Substitutions in a minibinder against an alphaproteobacterial lysozyme

The target was a lysozyme from Alphaproteobacteria: MKMSTEGLIALIGHEAIVLSRYRDTRGVWTIGVGHTKEAGGLDPESFADRLSLPEAVELLRTDIARYESEVRDAVSVPLQQHEFDALVSFHYNTGAIARATLTETLNAGNRVLAGEQFLNWLKPPAIRRRREAEHALFLTGAYPAPLATLYPADGEGRVLWAEGIQVDTRAILSMAANGGAAA

The starting design was a 66-residue minibinder: RFLEVLEILYEEFKGTPAGRRVFQEVVTRAVEKYKPIEEDPASREKLRIARDVARKHGLDESPFNR

Computed backbone of the complex, before any changes:
Amino acid sequence: MKMSTEGLIALIGHEAIVLSRYRDTRGVWTIGVGHTKEAGGLDPESFADRLSLPEAVELLRTDIARYESEVRDAVSVPLQQHEFDALVSFHYNTGAIARATLTETLNAGNRVLAGEQFLNWLKPPAIRRRREAEHALFLTGAYPAPLATLYPADGEGRVLWAEGIQVDTRAILSMAANGGAAA
Amino acid sequence: RFLEVLEILYEEFKGTPAGRRVFQEVVTRAVEKYKPIEEDPASREKLRIARDVARKHGLDESPFNR
Repeated sequence: MKMSTEGLIALIGHEAIVLSRYRDTRGVWTIGVGHTKEAGGLDPESFADRLSLPEAVELLRTDIARYESEVRDAVSVPLQQHEFDALVSFHYNTGAIARATLTETLNAGNRVLAGEQFLNWLKPPAIRRRREAEHALFLTGAYPAPLATLYPADGEGRVLWAEGIQVDTRAILSMAANGGAAA
Repeated sequence: RFLEVLEILYEEFKGTPAGRRVFQEVVTRAVEKYKPIEEDPASREKLRIARDVARKHGLDESPFNR
């Protein structure tokens, strides 16, 4: 089972897009849609260039394959697509699919309680909107609006959070699927 | 910087008519965000930058004239 296009749109909206390398709140070098050295491939610390949007999308597709596999391995009950998408989004943020109580509850067959237990993961406070969206997606199939925000970084590894510009995420994925620069 | 992000998005999307329409929507969305609060100097500057970018690239400026 793989994340749907709608799930990918939701994930990109939650993660934001930063096409130049930056350090996250823990000092981890990051680029694109949440990509770090831990995911393998490109090392953001040594990547002084700017990604294109198609490159950022392709990097994300490669990165999520591990998280998809880990969700499949941890969950022993059948999943609807929107449930899988919510779990992958949760796991991409938290890394916690194998140890989270919601996974244990889900495997015991109580989907409603498992969905509510997403709301045990509300730290830091800035994550609250994302977690509530993942909770709603899991329980109801309601995907968030297809908008992502592109942010500049300052070349010193800082994101300029006041300078973000929103773009329709479906347009980004459509452009990337057509190869952007390929004629 | 706001100008830098706008130009990056233009360069990414300029290559097809569909992409140019997407960038036009980016400009329109920026107007919708900042026009209601244009008394704020930072918002007014973003509107000025967005209009200059639209003009430079031959885009529809009518969103700025609402």

All structures and changes in binding were computed predictions, and none was measured in the lab.

1. The first mutant combined Leu9Tyr and Val22Ala. Leu9, in the binder's first helix, lay against target Leu150, Ile165 and Val167, while Val22, in the second, touched target Ala171. Predicted binding was greatly reduced, and the starting design remained the current lead. No reliable pose emerged. Tyrosine may have been too bulky, but either substitution could have been responsible.

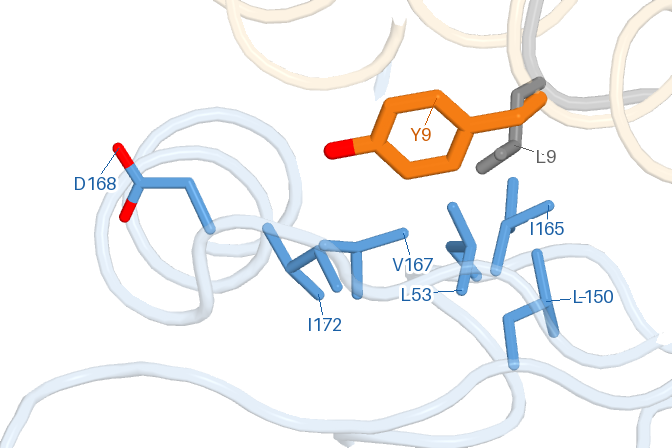
Leu9Tyr near target Leu150, Ile165 and Val167, with the old side chain gray, the new one orange and target residues blue. In every panel, a dashed line is a polar contact in that particular model; a bond that most other predictions lack is treated as absent in the text.

2. Next came Arg1His with Leu9Ile. The binder's terminal Arg1 grazed target Pro152, Leu160 and Glu163, and Leu9 sat on the target's hydrophobic strands. The mutant ranked about the same and was not kept. His1 rested on target Pro152 and Leu160, and Ile9 retained leucine's partners, suggesting that a similarly sized aliphatic residue was tolerated.

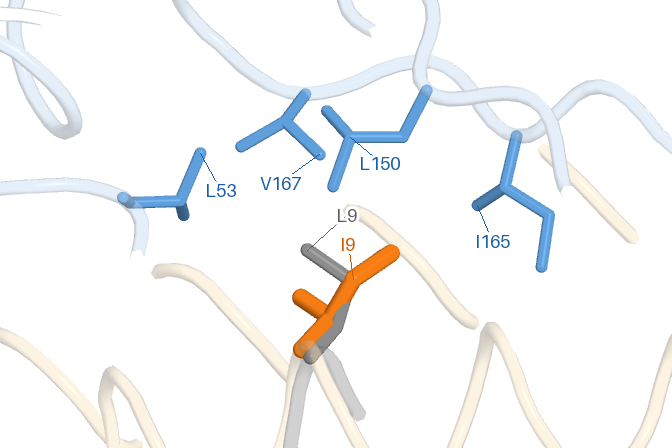
Leu9Ile among target Leu53, Leu150, Ile165 and Val167.

3. Lys46Glu reversed a charge in the binder's third helix, where lysine lightly touched target Ala162 and Glu163. This was a far poorer predicted binder. It could not be placed with confidence, though repulsion between the new carboxylate and target Glu163 was a plausible cause.

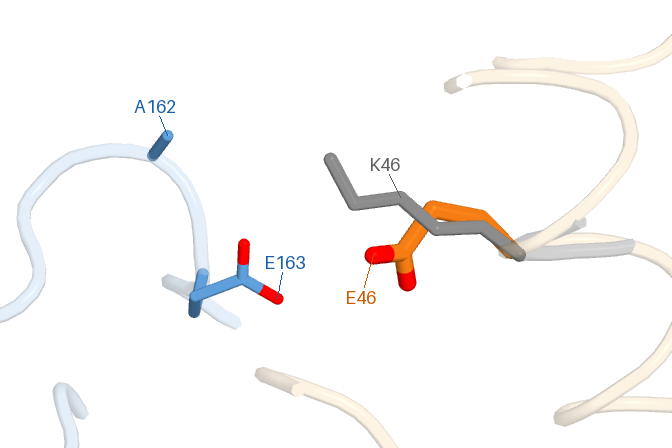
Lys46Glu, overlaid on the earlier design's pose, beside target Ala162 and Glu163.

4. Glu38Leu, in a binder loop, was paired with Lys56Arg in the third helix. Neither original residue made a consistent target contact. Predicted binding was essentially unchanged, and the current lead stood. The replacements also stayed clear of the target, which probably explained the indifference.

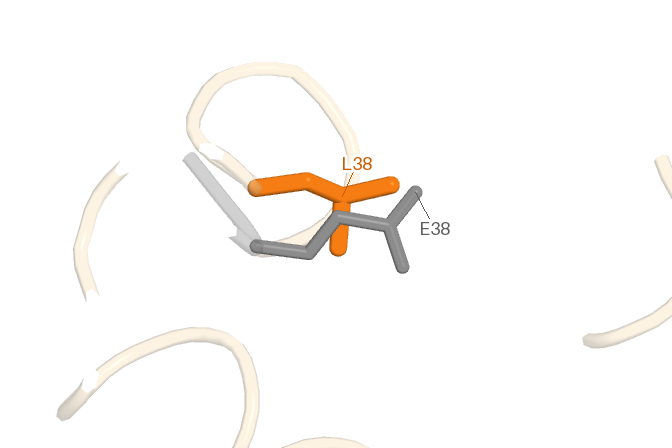
Glu38Leu, with no target residue near enough to show.

5. Arg1Ser and Val5Pro altered the binder's amino end, where Arg1 skimmed the target's loops and Val5 lay on target Leu150, Pro152 and Ile165. The mutant was predicted to bind better and became the current lead. Both positions kept their partners, and binder Ile8 gained contact with target Leu150. Proline is often tolerated in a helix's first turn, and its compact ring may have suited this surface, but its contribution could not be separated from serine's.

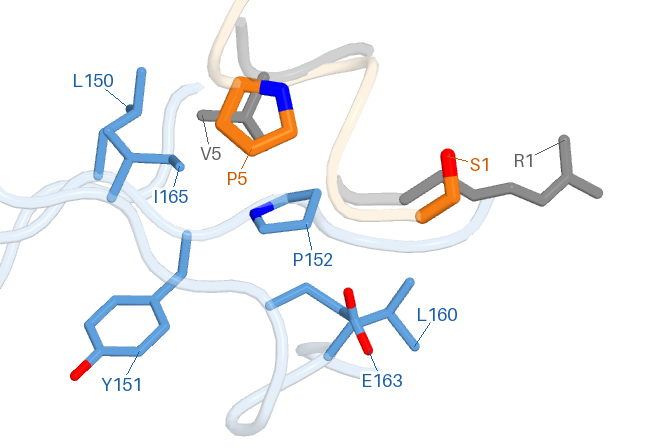
Val5Pro and Arg1Ser near target Leu150, Pro152, Leu160, Glu163 and Ile165.

6. Leu9Tyr was then made alone, replacing the leucine that met target Leu150, Ile165 and Val167. It ranked far worse. No dependable pose was found, and this substitution was evidently sufficient for such a loss. The hydrophobic site probably had trouble accommodating a large ring with a polar hydroxyl.

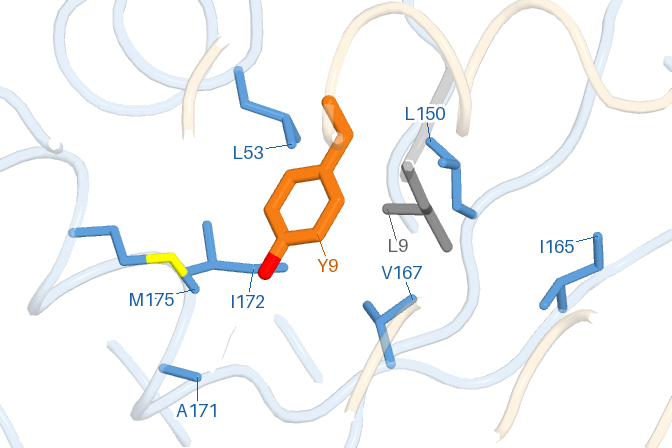
Leu9Tyr with target Leu53, Leu150, Ile165, Val167 and Ile172.

7. Ile8Gln, Gly19Trp and Arg29Phe came together. Binder Ile8 touched target Arg50 and Leu150; in the second helix, Gly19 had no lasting contact and Arg29 lay against target Leu147 and Gln166. Predicted binding was sharply reduced. The modelled complex was too uncertain to assign blame, although losing isoleucine's hydrophobic contact may have contributed.

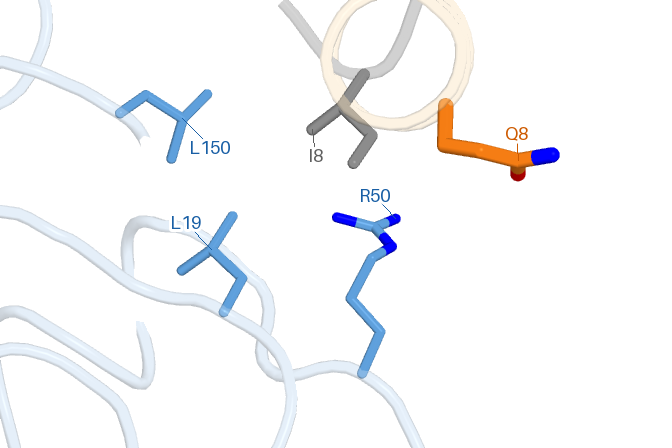
Ile8Gln beside target Leu19, Arg50 and Leu150.

8. This mutant carried Phe2Tyr, Leu9Phe and Tyr34Gln. Binder Phe2 touched target Ile165 and Glu163, making a backbone hydrogen bond to the latter. Leu9 occupied its hydrophobic site, and Tyr34 brushed target Ala162 and Gly164. The result was a much poorer predicted binder, with no trustworthy pose. That fitted the idea that aromatic rings crowded position 9, though the other substitutions might also have mattered.

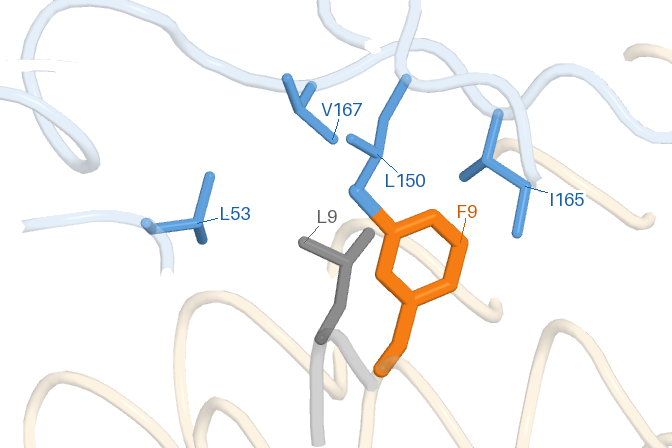
Leu9Phe among target Leu53, Leu150, Ile165 and Val167.

9. Val22Ala returned, now with Asp40Glu in a loop and Ala50Leu in the third helix. Of the original residues, only Val22 consistently touched the target, at Ala171. Predicted binding improved, and all three substitutions passed into the current lead. Ala22 scarcely reached target Ala171 and the other two remained off the interface, so the contacts did not explain the gain.

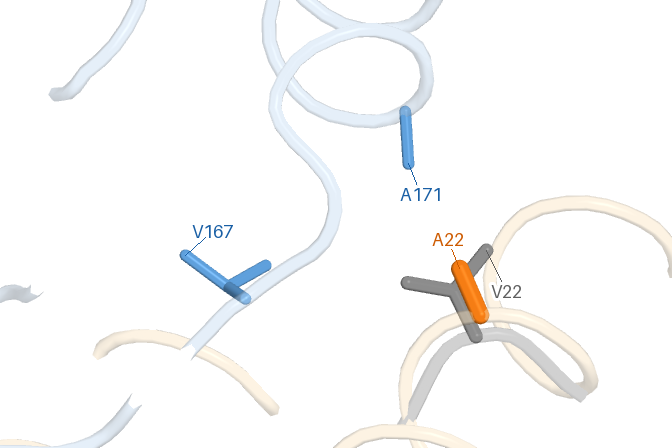
Val22Ala near target Val167 and Ala171.

10. Ser1Arg restored the original terminus, alongside Ile49Met. Binder Ser1 had glancing contact with target Pro152, Leu160 and Glu163, while Ile49, in the third helix, had no regular partner. This mutant ranked worse. Arg1 settled against target Leu160, and Met49 stayed off the interface. A small first residue may have been preferable, but an indirect effect of methionine was also possible.

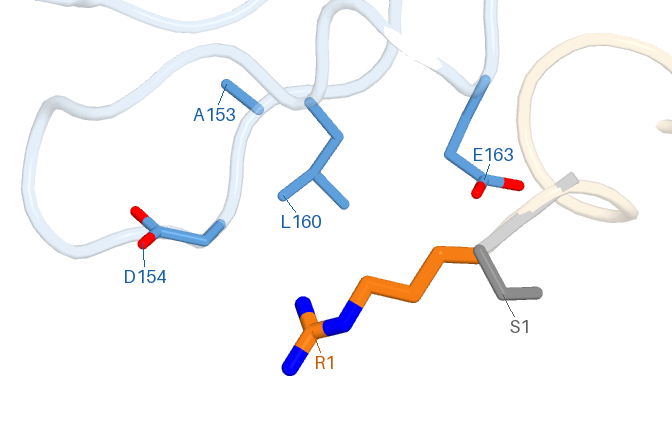
Ser1Arg near target Ala153, Asp154, Leu160 and Glu163.

11. Glu12Val and Phe13Val changed neighbors in the first helix. Glu12 touched target Leu53 and hydrogen-bonded to its backbone, while Phe13 nestled among target Val167, Ala171, Ile172 and Met175. The mutant was predicted to bind far worse. Its pose was unresolved, but valine was probably too short to fill phenylalanine's place, and adjacent beta-branched residues may have weakened the helix.

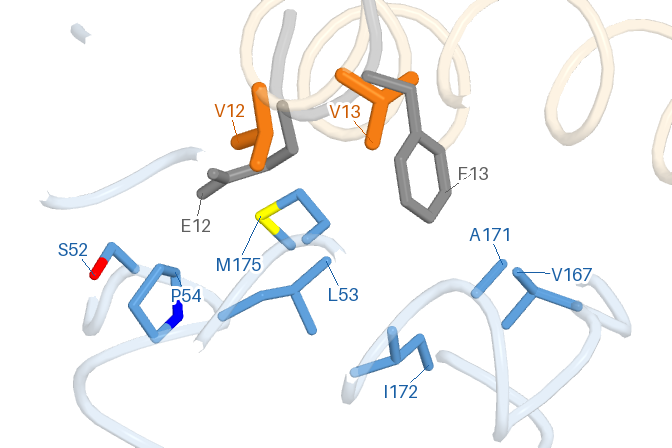
Glu12Val and Phe13Val, overlaid on the earlier design's pose, near target Leu53, Val167, Ala171, Ile172 and Met175.

12. Phe13Leu alone replaced the ring that spanned target Val167 and the nearby target helix. Predicted binding was reduced. Leu13 kept target Ala171 and Met175 but lost Val167 and Ile172, suggesting that this site needed phenylalanine's breadth as well as its hydrophobicity.

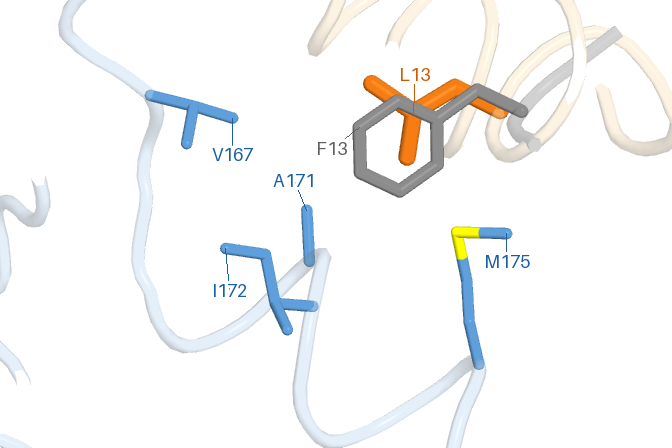
Phe13Leu against target Val167, Ala171, Ile172 and Met175.

13. Phe2Ala, Glu12Phe and Arg29Met replaced residues that engaged target Glu163 and Ile165, target Leu53, and target Leu147 and Gln166, respectively. The combination ranked far worse. The binder shifted, with Phe12 lying on target Leu53, Pro54, Met175 and Ala176, while Ala2 only grazed target Glu163 and Met29 target Asp168. The new ring's contacts apparently could not offset losses elsewhere, or may themselves have displaced the binder.

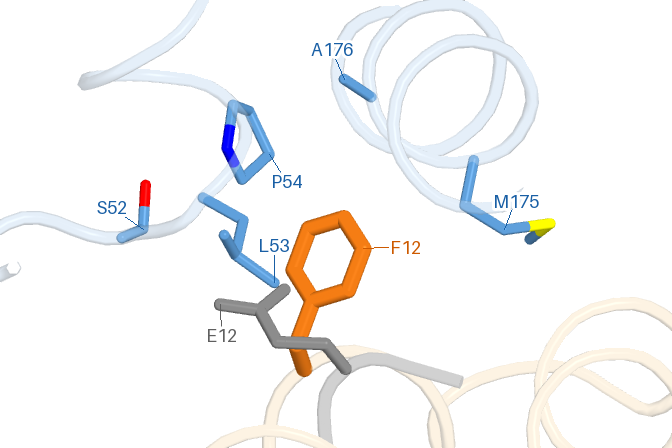
Glu12Phe near target Leu53, Pro54, Met175 and Ala176.

14. Pro5Phe was combined with Ile8His. Binder Pro5 sat on target Leu150, Pro152 and Ile165, and Ile8 on target Arg50 and Leu150. This was a poorer predicted binder. Phe5 added target Tyr151, but His8 lost Leu150. Despite some gains elsewhere, binder Phe2 lost its hydrogen bond, Leu9 left target Val167, and Phe13 left target Ile172. The pair seemed to have reseated the first helix less favorably.

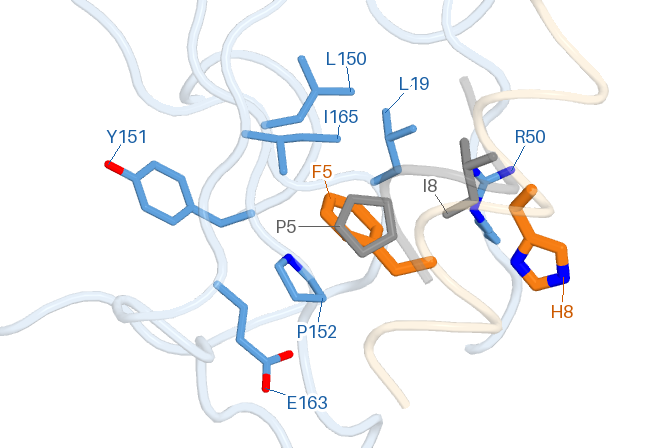
Pro5Phe and Ile8His near target Arg50, Leu150, Tyr151, Pro152 and Ile165.

15. Pro5Trp changed only the proline resting on target Leu150, Pro152 and Ile165. The mutant was predicted to bind worse. Trp5 additionally reached target Leu19 and Tyr151 and hydrogen-bonded to the backbone of target Glu163. However, binder Ile8, Leu9 and Phe13 lost target Leu150, Val167 and Ile172, respectively. Bulk at position 5 probably bought local contacts at the expense of packing farther along the helix.

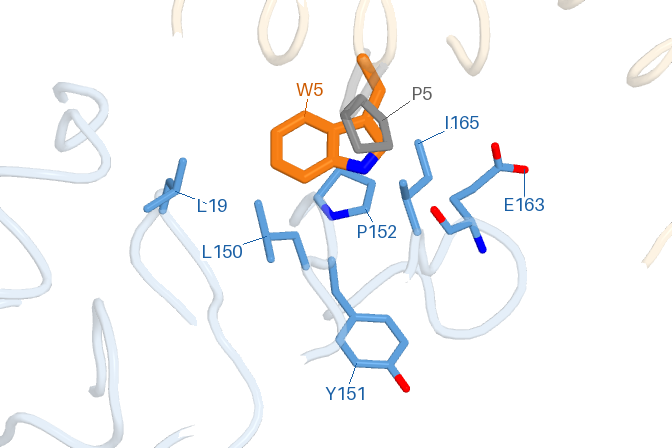
Pro5Trp among target Leu19, Leu150, Tyr151, Pro152, Glu163 and Ile165.

16. Arg29Phe, on its own, replaced the arginine lying along target Leu147 and Gln166. It ranked worse than the current lead. Phe29 retained only Gln166, so arginine's long, flexible chain and polar tip may have better matched this partly polar surface.

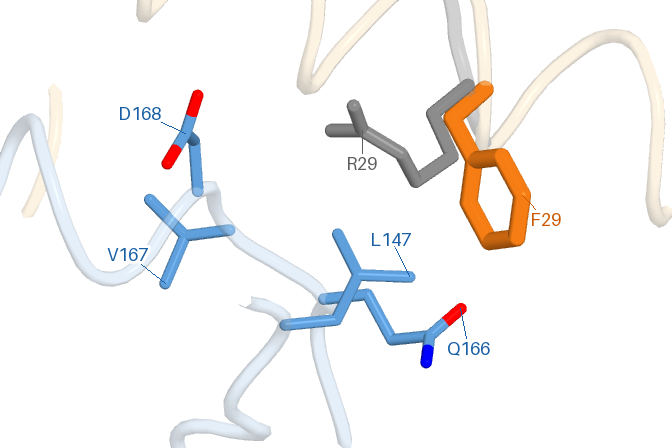
Arg29Phe beside target Leu147, Gln166, Val167 and Asp168.

17. Glu12Ala shortened the residue that touched target Leu53 and hydrogen-bonded to its backbone. Predicted binding improved, making this the current lead. The hydrogen bond was gone, but Ala12 met target Met175 and binder Ile8 reached target Leu19. Alanine favors helices and may have spared the cost of partly burying a charge among hydrophobic residues.

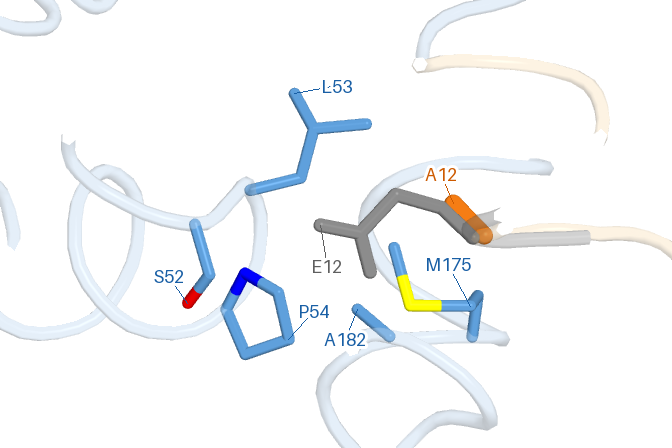
Glu12Ala near target Ser52, Leu53, Pro54 and Met175.

The best design overall carried Arg1Ser, Val5Pro, Glu12Ala, Val22Ala, Asp40Glu and Ala50Leu. It had a confidently modelled interface and was predicted to bind far better than the starting design.

Its sequence was: SFLEPLEILYEAFKGTPAGRRAFQEVVTRAVEKYKPIEEEPASREKLRILRDVARKHGLDESPFNR

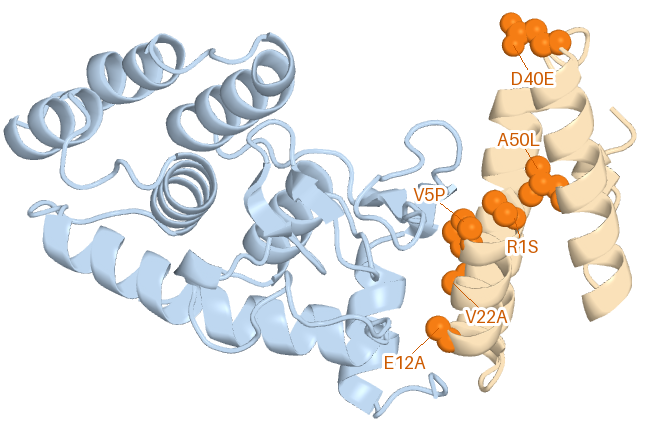
The final complex, with the target pale blue, the binder pale orange and the substituted side chains as orange spheres.

The predictions favored a hydrophobic first helix, with binder Phe2, Pro5, Leu6, Ile8 and Leu9 covering the target's strand residues Leu150, Ile165 and Val167. Size appeared to matter: a compact residue suited position 5, leucine or isoleucine position 9, alanine position 12, and phenylalanine position 13, against target Ala171, Ile172 and Met175. Around this core in the final model, binder Val26 touched target Val167, Arg29 lay along target Leu147 and Gln166, Glu4 formed a salt bridge with target Arg50, and Lys46 hydrogen-bonded to the backbone of target Ala162.

The predictions disfavored large aromatics at binder positions 5 and 9, a smaller residue at 13, phenylalanine at 29 and a negative charge at 46. Extra contacts at one position did not help predicted binding when the rest of the first helix lost its fit.